# Fitting a nanobody to a bacterial transcriptional regulator

The site on this bacterial transcriptional regulator mixes oily and charged groups at close quarters. Its helices place hydrophobic side chains beside carboxylates, so a binder must cover the former without stripping the latter of water or other polar partners.

Target sequence: MSITRNFKETINARVQREPEFAKALLDEAASLFLNGEPETARLILRDLVNATTGFEKLASETSLPSKSLHRMLSAKGNPTMNNLTAIFTVLRKQLNVNLEVHTVSSS

Starting nanobody: QLQLVESGGGLVQAGGSLRLSCTASGSQRFTGWFRQGPGKEREFVAVIGPVAGRQYYVDSVKGRFTISRDNAKNTLYLQMNSLKSEDTAVYYCAAPVLVERNLFYWGKGTRVTVSS

Residues are numbered sequentially along each chain, without an antibody numbering scheme. All structures and outcomes are computed rather than measured, reflecting how a predictive model judges each variant's interface.

At the start, binder Phe30, Phe34, Phe44 and Phe104 surround target Phe21, while binder Arg54 and Tyr56 meet target Asp27. The third binding loop, CDR3, reaches the target's N-terminal segment. Each variant is made from, and compared with, the best design so far.

## The rim of the hydrophobic patch

For this binder, F104M is predicted to be roughly binding-neutral. Phe104 in CDR3 rests against target Phe7, Ile11 and Phe21, whereas the flexible methionine keeps only Phe21. That hydrophobic contact may suffice in this pose, but the starting design stays in place.

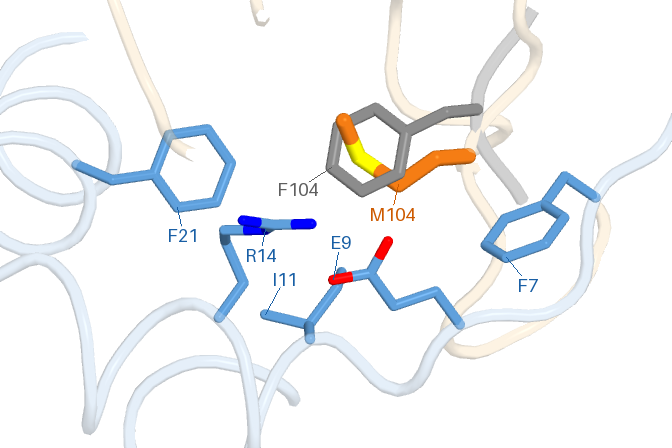
F104M near target Phe7, Ile11 and Phe21, with the old side chain gray, the new one orange and target residues blue. Dashes in these pictures mark polar contacts in a single prediction; the description keeps to bonds found in a majority of the models.

The modelled outcome of R29H/Y105K for engagement of the target is little change. Arginine and histidine at CDR1 position 29 both merely graze target Glu28, Leu32 and Glu37. Lysine at 105 gives up the tyrosine's contact with target Ile3, and the pose shifts. That contact seems to be worth little, and the pair is not kept.

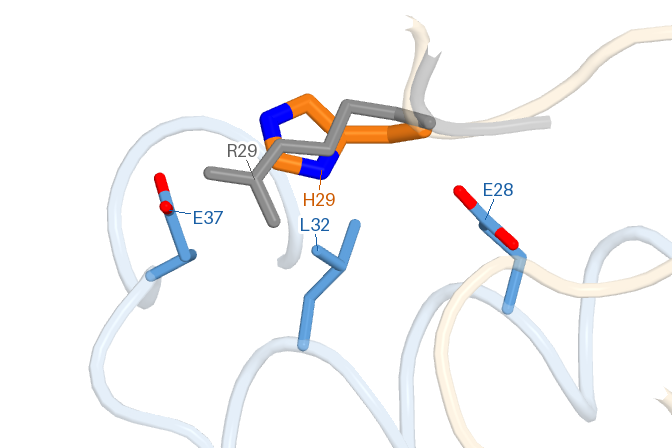
R29H beside target Glu28, Leu32 and Glu37.

For Y56L/F104W, the model returns impaired binding, and the variant is discarded. Binder Tyr56, at the end of CDR2, lies along target Lys23, Ala24 and Asp27 and hydrogen-bonds to Asp27. Leucine cannot make that bond, and tryptophan at 104 may crowd the space near target Phe21. No reliable pose emerges, so neither explanation can be checked.

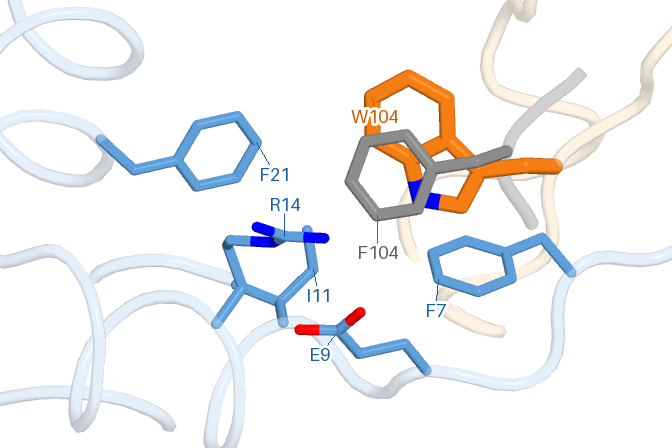
F104W with target Phe7, Ile11 and Phe21.

What V51L is expected to produce is essentially unaltered binding. Valine and leucine at this CDR2 position both touch target Asn35. An extra carbon against a polar amide apparently adds little, and valine remains.

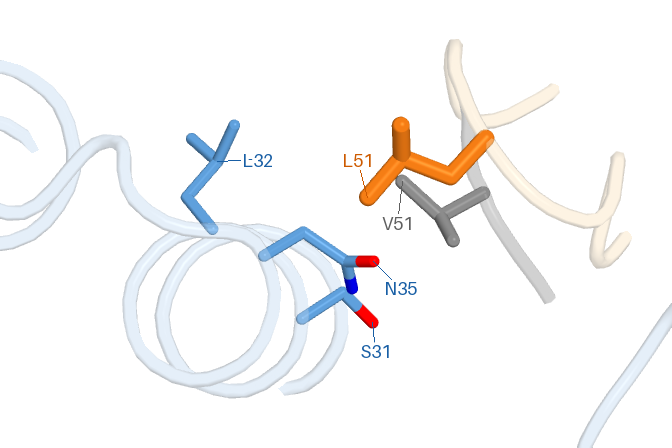
V51L beside target Ser31, Leu32 and Asn35.

When N102Y/L103K is introduced, the predicted complex is hardly different. Binder Asn102 pairs its backbone with target Phe7 and touches Lys8; tyrosine instead leans on target Thr10. Lysine at 103 loses the leucine's contact with target Thr4. Such tolerance suggests that this stretch of CDR3 is loosely seated. Neither substitution is retained.

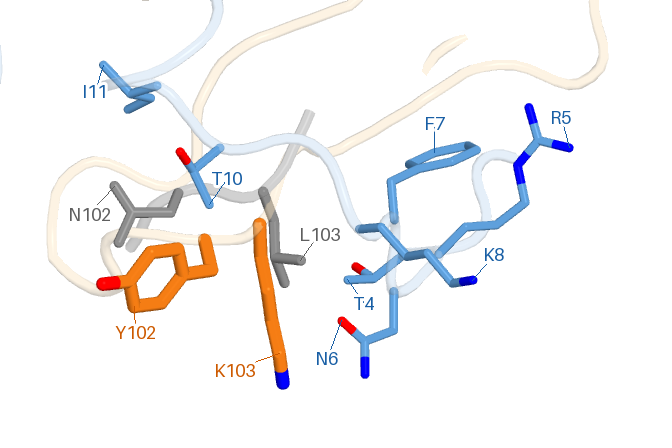
N102Y/L103K along target Thr4, Phe7, Lys8 and Thr10.

## The helix face and the N-terminal strand

In the F30Y/P50G variant, predicted recognition of the target is far better. Tyrosine at CDR1 position 30 keeps the ring's contacts with target Phe21, Leu25 and Glu28, though not Ala24. In CDR2, Pro50 simply rests on target Glu28, whereas Gly50 forms a backbone hydrogen bond to it.

Glycine has the backbone NH that proline lacks, and its small size may let the carboxylate approach. The pose also shifts, however, and the two substitutions cannot be credited separately. Both are carried forward in the new best design so far, where binder Asn102 and Phe104 pair their backbones with target Ile11 and Glu9, respectively.

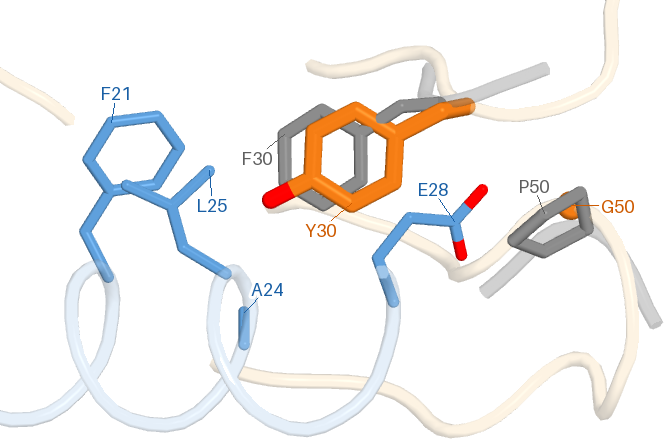
F30Y/P50G with target Phe21, Ala24, Leu25 and Glu28.

For this binder, L103F/Y105F is predicted to hinder binding severely. Leu103 had been resting on target Thr10, and Tyr105 on target Asn6 and Lys8. Phe103 only brushes target Ile11, Phe105 finds no lasting partner, and the pose moves. Together the substitutions seem to unseat CDR3 from the strand, and both are dropped.

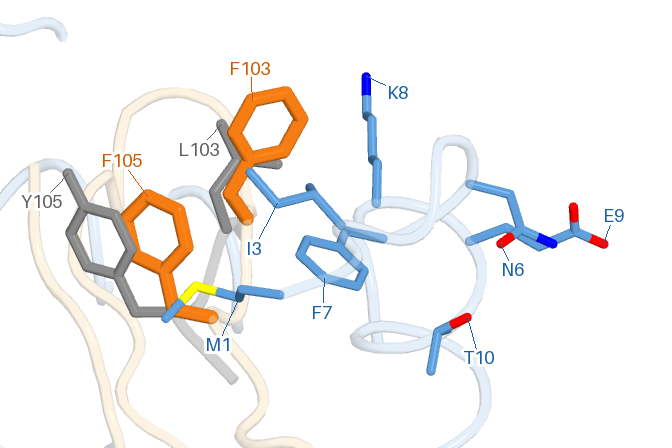
L103F/Y105F near target Asn6, Lys8 and Thr10.

The computed outcome of Y30A is a loss of binding. The binder's ring spans target Phe21, Leu25 and Glu28, while alanine makes no steady contact. Binder Val47 now meets target Phe21 and Ala24, but apparently cannot replace the surface that an aromatic ring buries. Tyr30 stays.

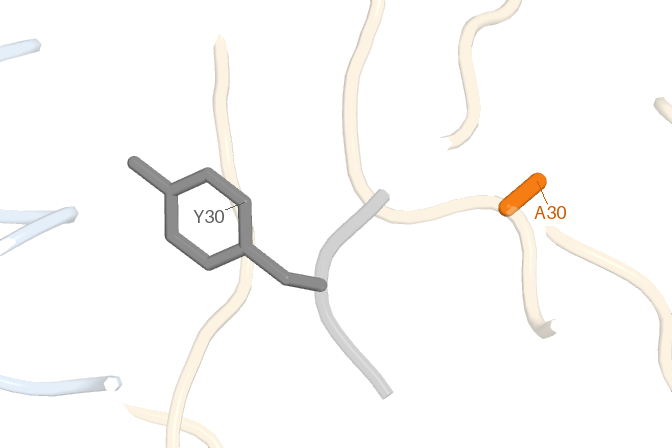
Y30A, with the old binder laid onto the new pose and no target residue close enough to be drawn.

For V51I/F104L, the model gives impaired binding, and neither substitution is kept. Ile51 extends the valine's contact with target Ser31 to Leu32 and Asn35. Leu104 preserves both the backbone bond to target Glu9 and the packing on Ile11. These local contacts do not explain the decline, although elsewhere binder Tyr30 loses target Phe21.

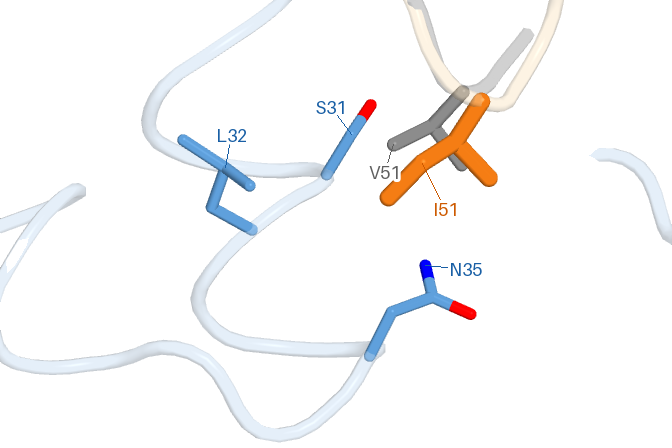
V51I beside target Ser31, Leu32 and Asn35.

What N102S/F104L produces in the model is weaker binding. Ser102 hydrogen-bonds to target Arg46 and Asp47 but lacks the asparagine's bonds to target Gln16 and the Ile11 backbone. Leu104 loses target Glu9 and Ile11 and scarcely reaches Phe7. Losing the backbone pairing at both positions is a plausible cause, and the variant is set aside.

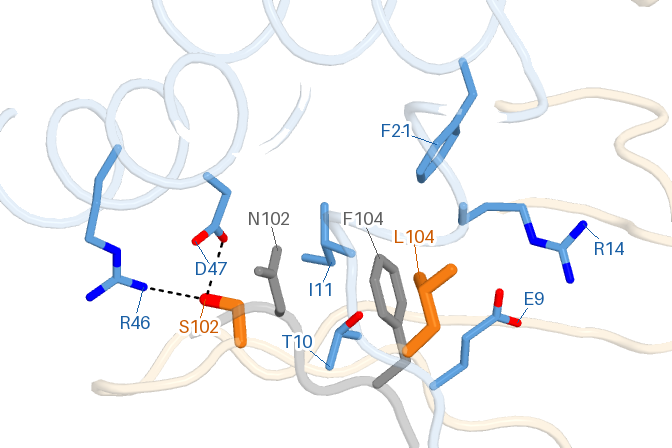
N102S/F104L among target Glu9, Ile11, Arg46 and Asp47.

## The charged borders

When V47L/L103E is introduced, the complex is predicted to be about as tight as before. Binder Leu47 settles against target Phe21, which valine only skims, and Glu103 trades the leucine's contact with target Thr10 for a salt bridge to Lys8. The pose shifts, and binder Tyr30 loses target Glu28. Gains and losses may cancel, and the pair is not adopted.

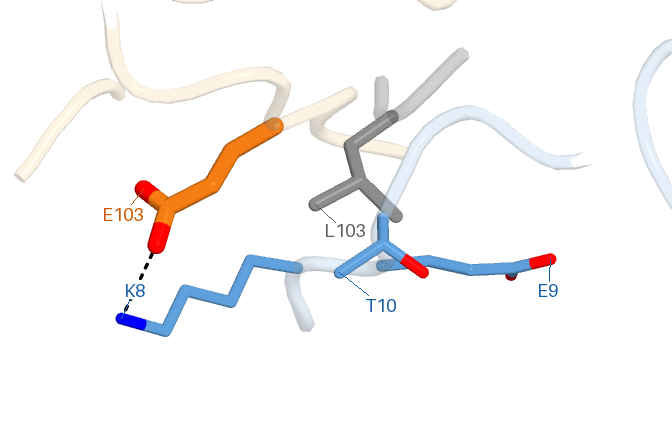
L103E near target Lys8, Glu9 and Thr10, with the old binder laid onto the new pose.

In the R29H variant, modelled recognition of the target is better. Binder Arg29 forms a salt bridge with target Glu37, whereas histidine lies against target Thr40. Elsewhere, binder Tyr30 gains target Ile44 and binder Glu41 gains a salt bridge to target Arg17.

Exposed salt bridges often contribute little, and giving this one up may let the binder seat more favorably. The earlier neutral result with histidine involved a different pose and Y105K, so the benefit appears to depend on context. His29 joins the best design so far.

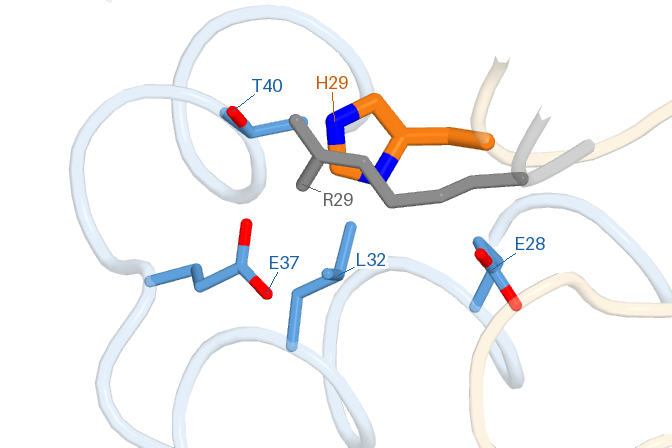
R29H near target Glu37 and Thr40, with the old binder laid onto the new pose.

For this binder, Y56I/L98Q is expected to hinder binding greatly. Isoleucine removes the ring and hydroxyl that meet target Lys23, Ala24 and Asp27. Glutamine puts a polar amide where CDR3 Leu98 touches target Leu43. Either could be costly, but the model cannot place this variant with confidence. It is discarded.

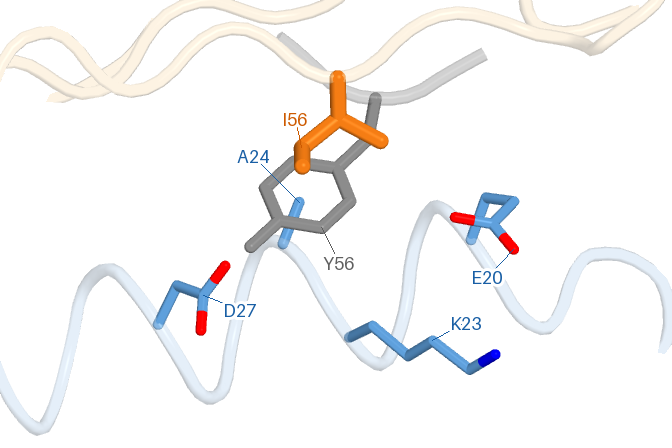
Y56I with target Lys23, Ala24 and Asp27.

The predicted outcome of N102S alone is no appreciable change, so asparagine stays. Serine loses the packing on target Ile11 but keeps the backbone hydrogen bonds to Ile11 and Asp47, which need no particular side chain. This casts suspicion on F104L in the earlier N102S/F104L pair, although that variant lacked His29.

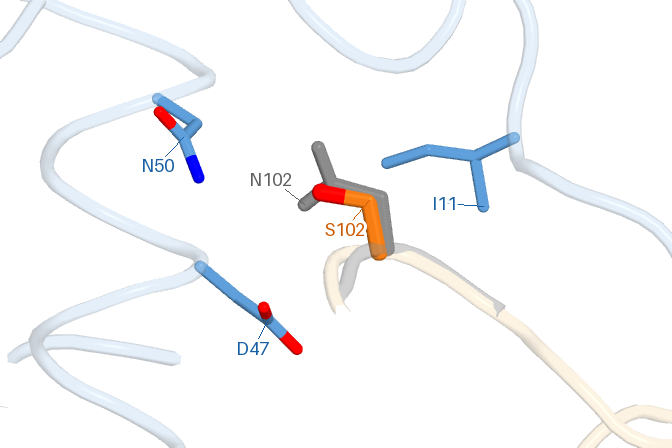
N102S beside target Ile11, Asp47 and Asn50.

## The helices bearing target Arg46 and Asp27

For Y30F/R101V, the model reports improved binding. In CDR3, Arg101 hydrogen-bonds to target His70 but presses its positive charge close to target Arg46. Valine packs against target Arg46 and Asn50 without that repulsion. Binder Phe30 keeps target Phe21, Leu25 and Glu28 and exchanges Ile44 for Ala24. Relief of the charge conflict is a reasonable explanation, though the ring change may contribute. Both enter the best design so far.

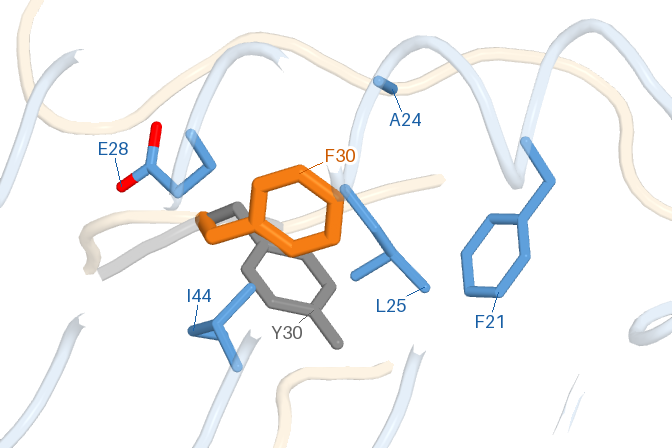
Y30F with target Phe21, Ala24, Leu25, Glu28 and Ile44.

What V47L/E100K is predicted to produce is much weaker binding. Leu47 makes firmer contact with target Ala24 than valine does, while binder Phe30 loses both Ala24 and Phe21. Lys100 touches target Leu43 but lacks the glutamate's backbone bond to target Arg46. Since Leu47 was tolerated in another pair, the charge reversal near Arg46 is suspect, though leucine may also compete with Phe30 here. Neither is kept.

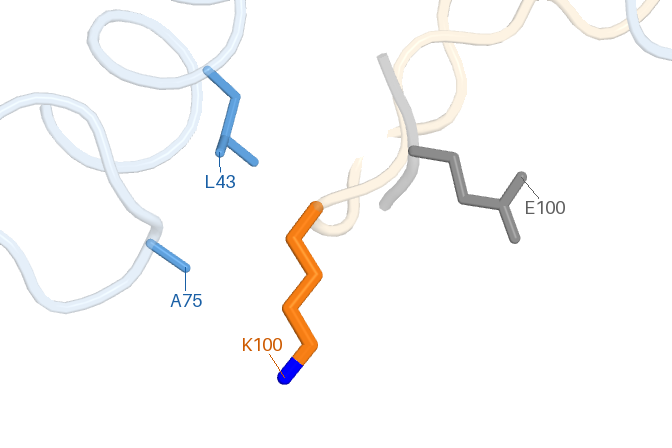
E100K near target Leu43 and Ala75, with the old binder laid onto the new pose.

When Y56D/L103I is introduced, the modelled complex is far weaker. Asp56 keeps the tyrosine's contact with target Ala24, loses Lys23, and replaces a hydrogen bond to Asp27 with a nearby like charge. Ile103 retains target Lys8 but loses Glu9. Repulsion between carboxylates is the likelier cause, although it is not tested alone. The variant is dropped.

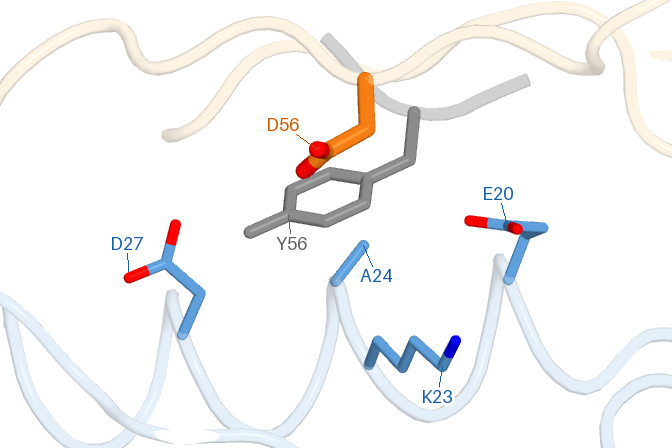
Y56D beside target Lys23, Ala24 and Asp27.

## The interface as a whole

The best design overall is R29H/P50G/R101V, with position 30 back at its original phenylalanine. It is predicted to bind far better than the starting nanobody, and its interface is modelled with confidence.

Final sequence: QLQLVESGGGLVQAGGSLRLSCTASGSQHFTGWFRQGPGKEREFVAVIGGVAGRQYYVDSVKGRFTISRDNAKNTLYLQMNSLKSEDTAVYYCAAPVLVEVNLFYWGKGTRVTVSS

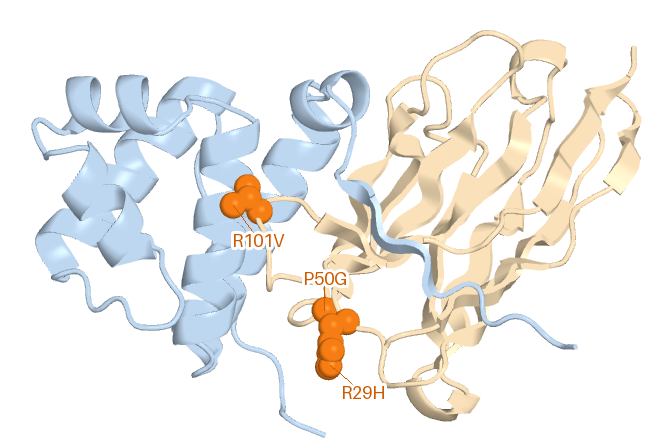
The final complex, with the target pale blue, the binder pale orange and side chains that differ from the start as orange spheres.

The predictions favor an aromatic cluster around target Phe21, built from binder positions 30, 34, 44 and 104. Position 30 accepts phenylalanine or tyrosine but suffers with alanine. Phenylalanine is the safest choice at 104: methionine is tolerated in the starting pose, while every pair containing leucine or tryptophan there fares worse.

The target's acidic helix face is best matched by hydrogen-bond donors and positive charge. The binder's Gly50 backbone serves target Glu28, and its Arg54 and Tyr56 serve target Asp27. Every variant replacing Tyr56 is predicted to bind more weakly, although each carries a second substitution. At the edge of the site, histidine is favored over arginine at binder position 29 in the Gly50 background.

In CDR3, the model favors backbone pairing from positions 102 and 104 to the target strand, continued by binder Trp106 and flanked by Leu103 and Tyr105. Aliphatic side chains at binder positions 98 and 101 suit the helix running from target Leu43 to Asn50. The predictions argue against phenylalanines at both 103 and 105, and against placing a negative charge beside target Asp27 or a positive one beside target Arg46.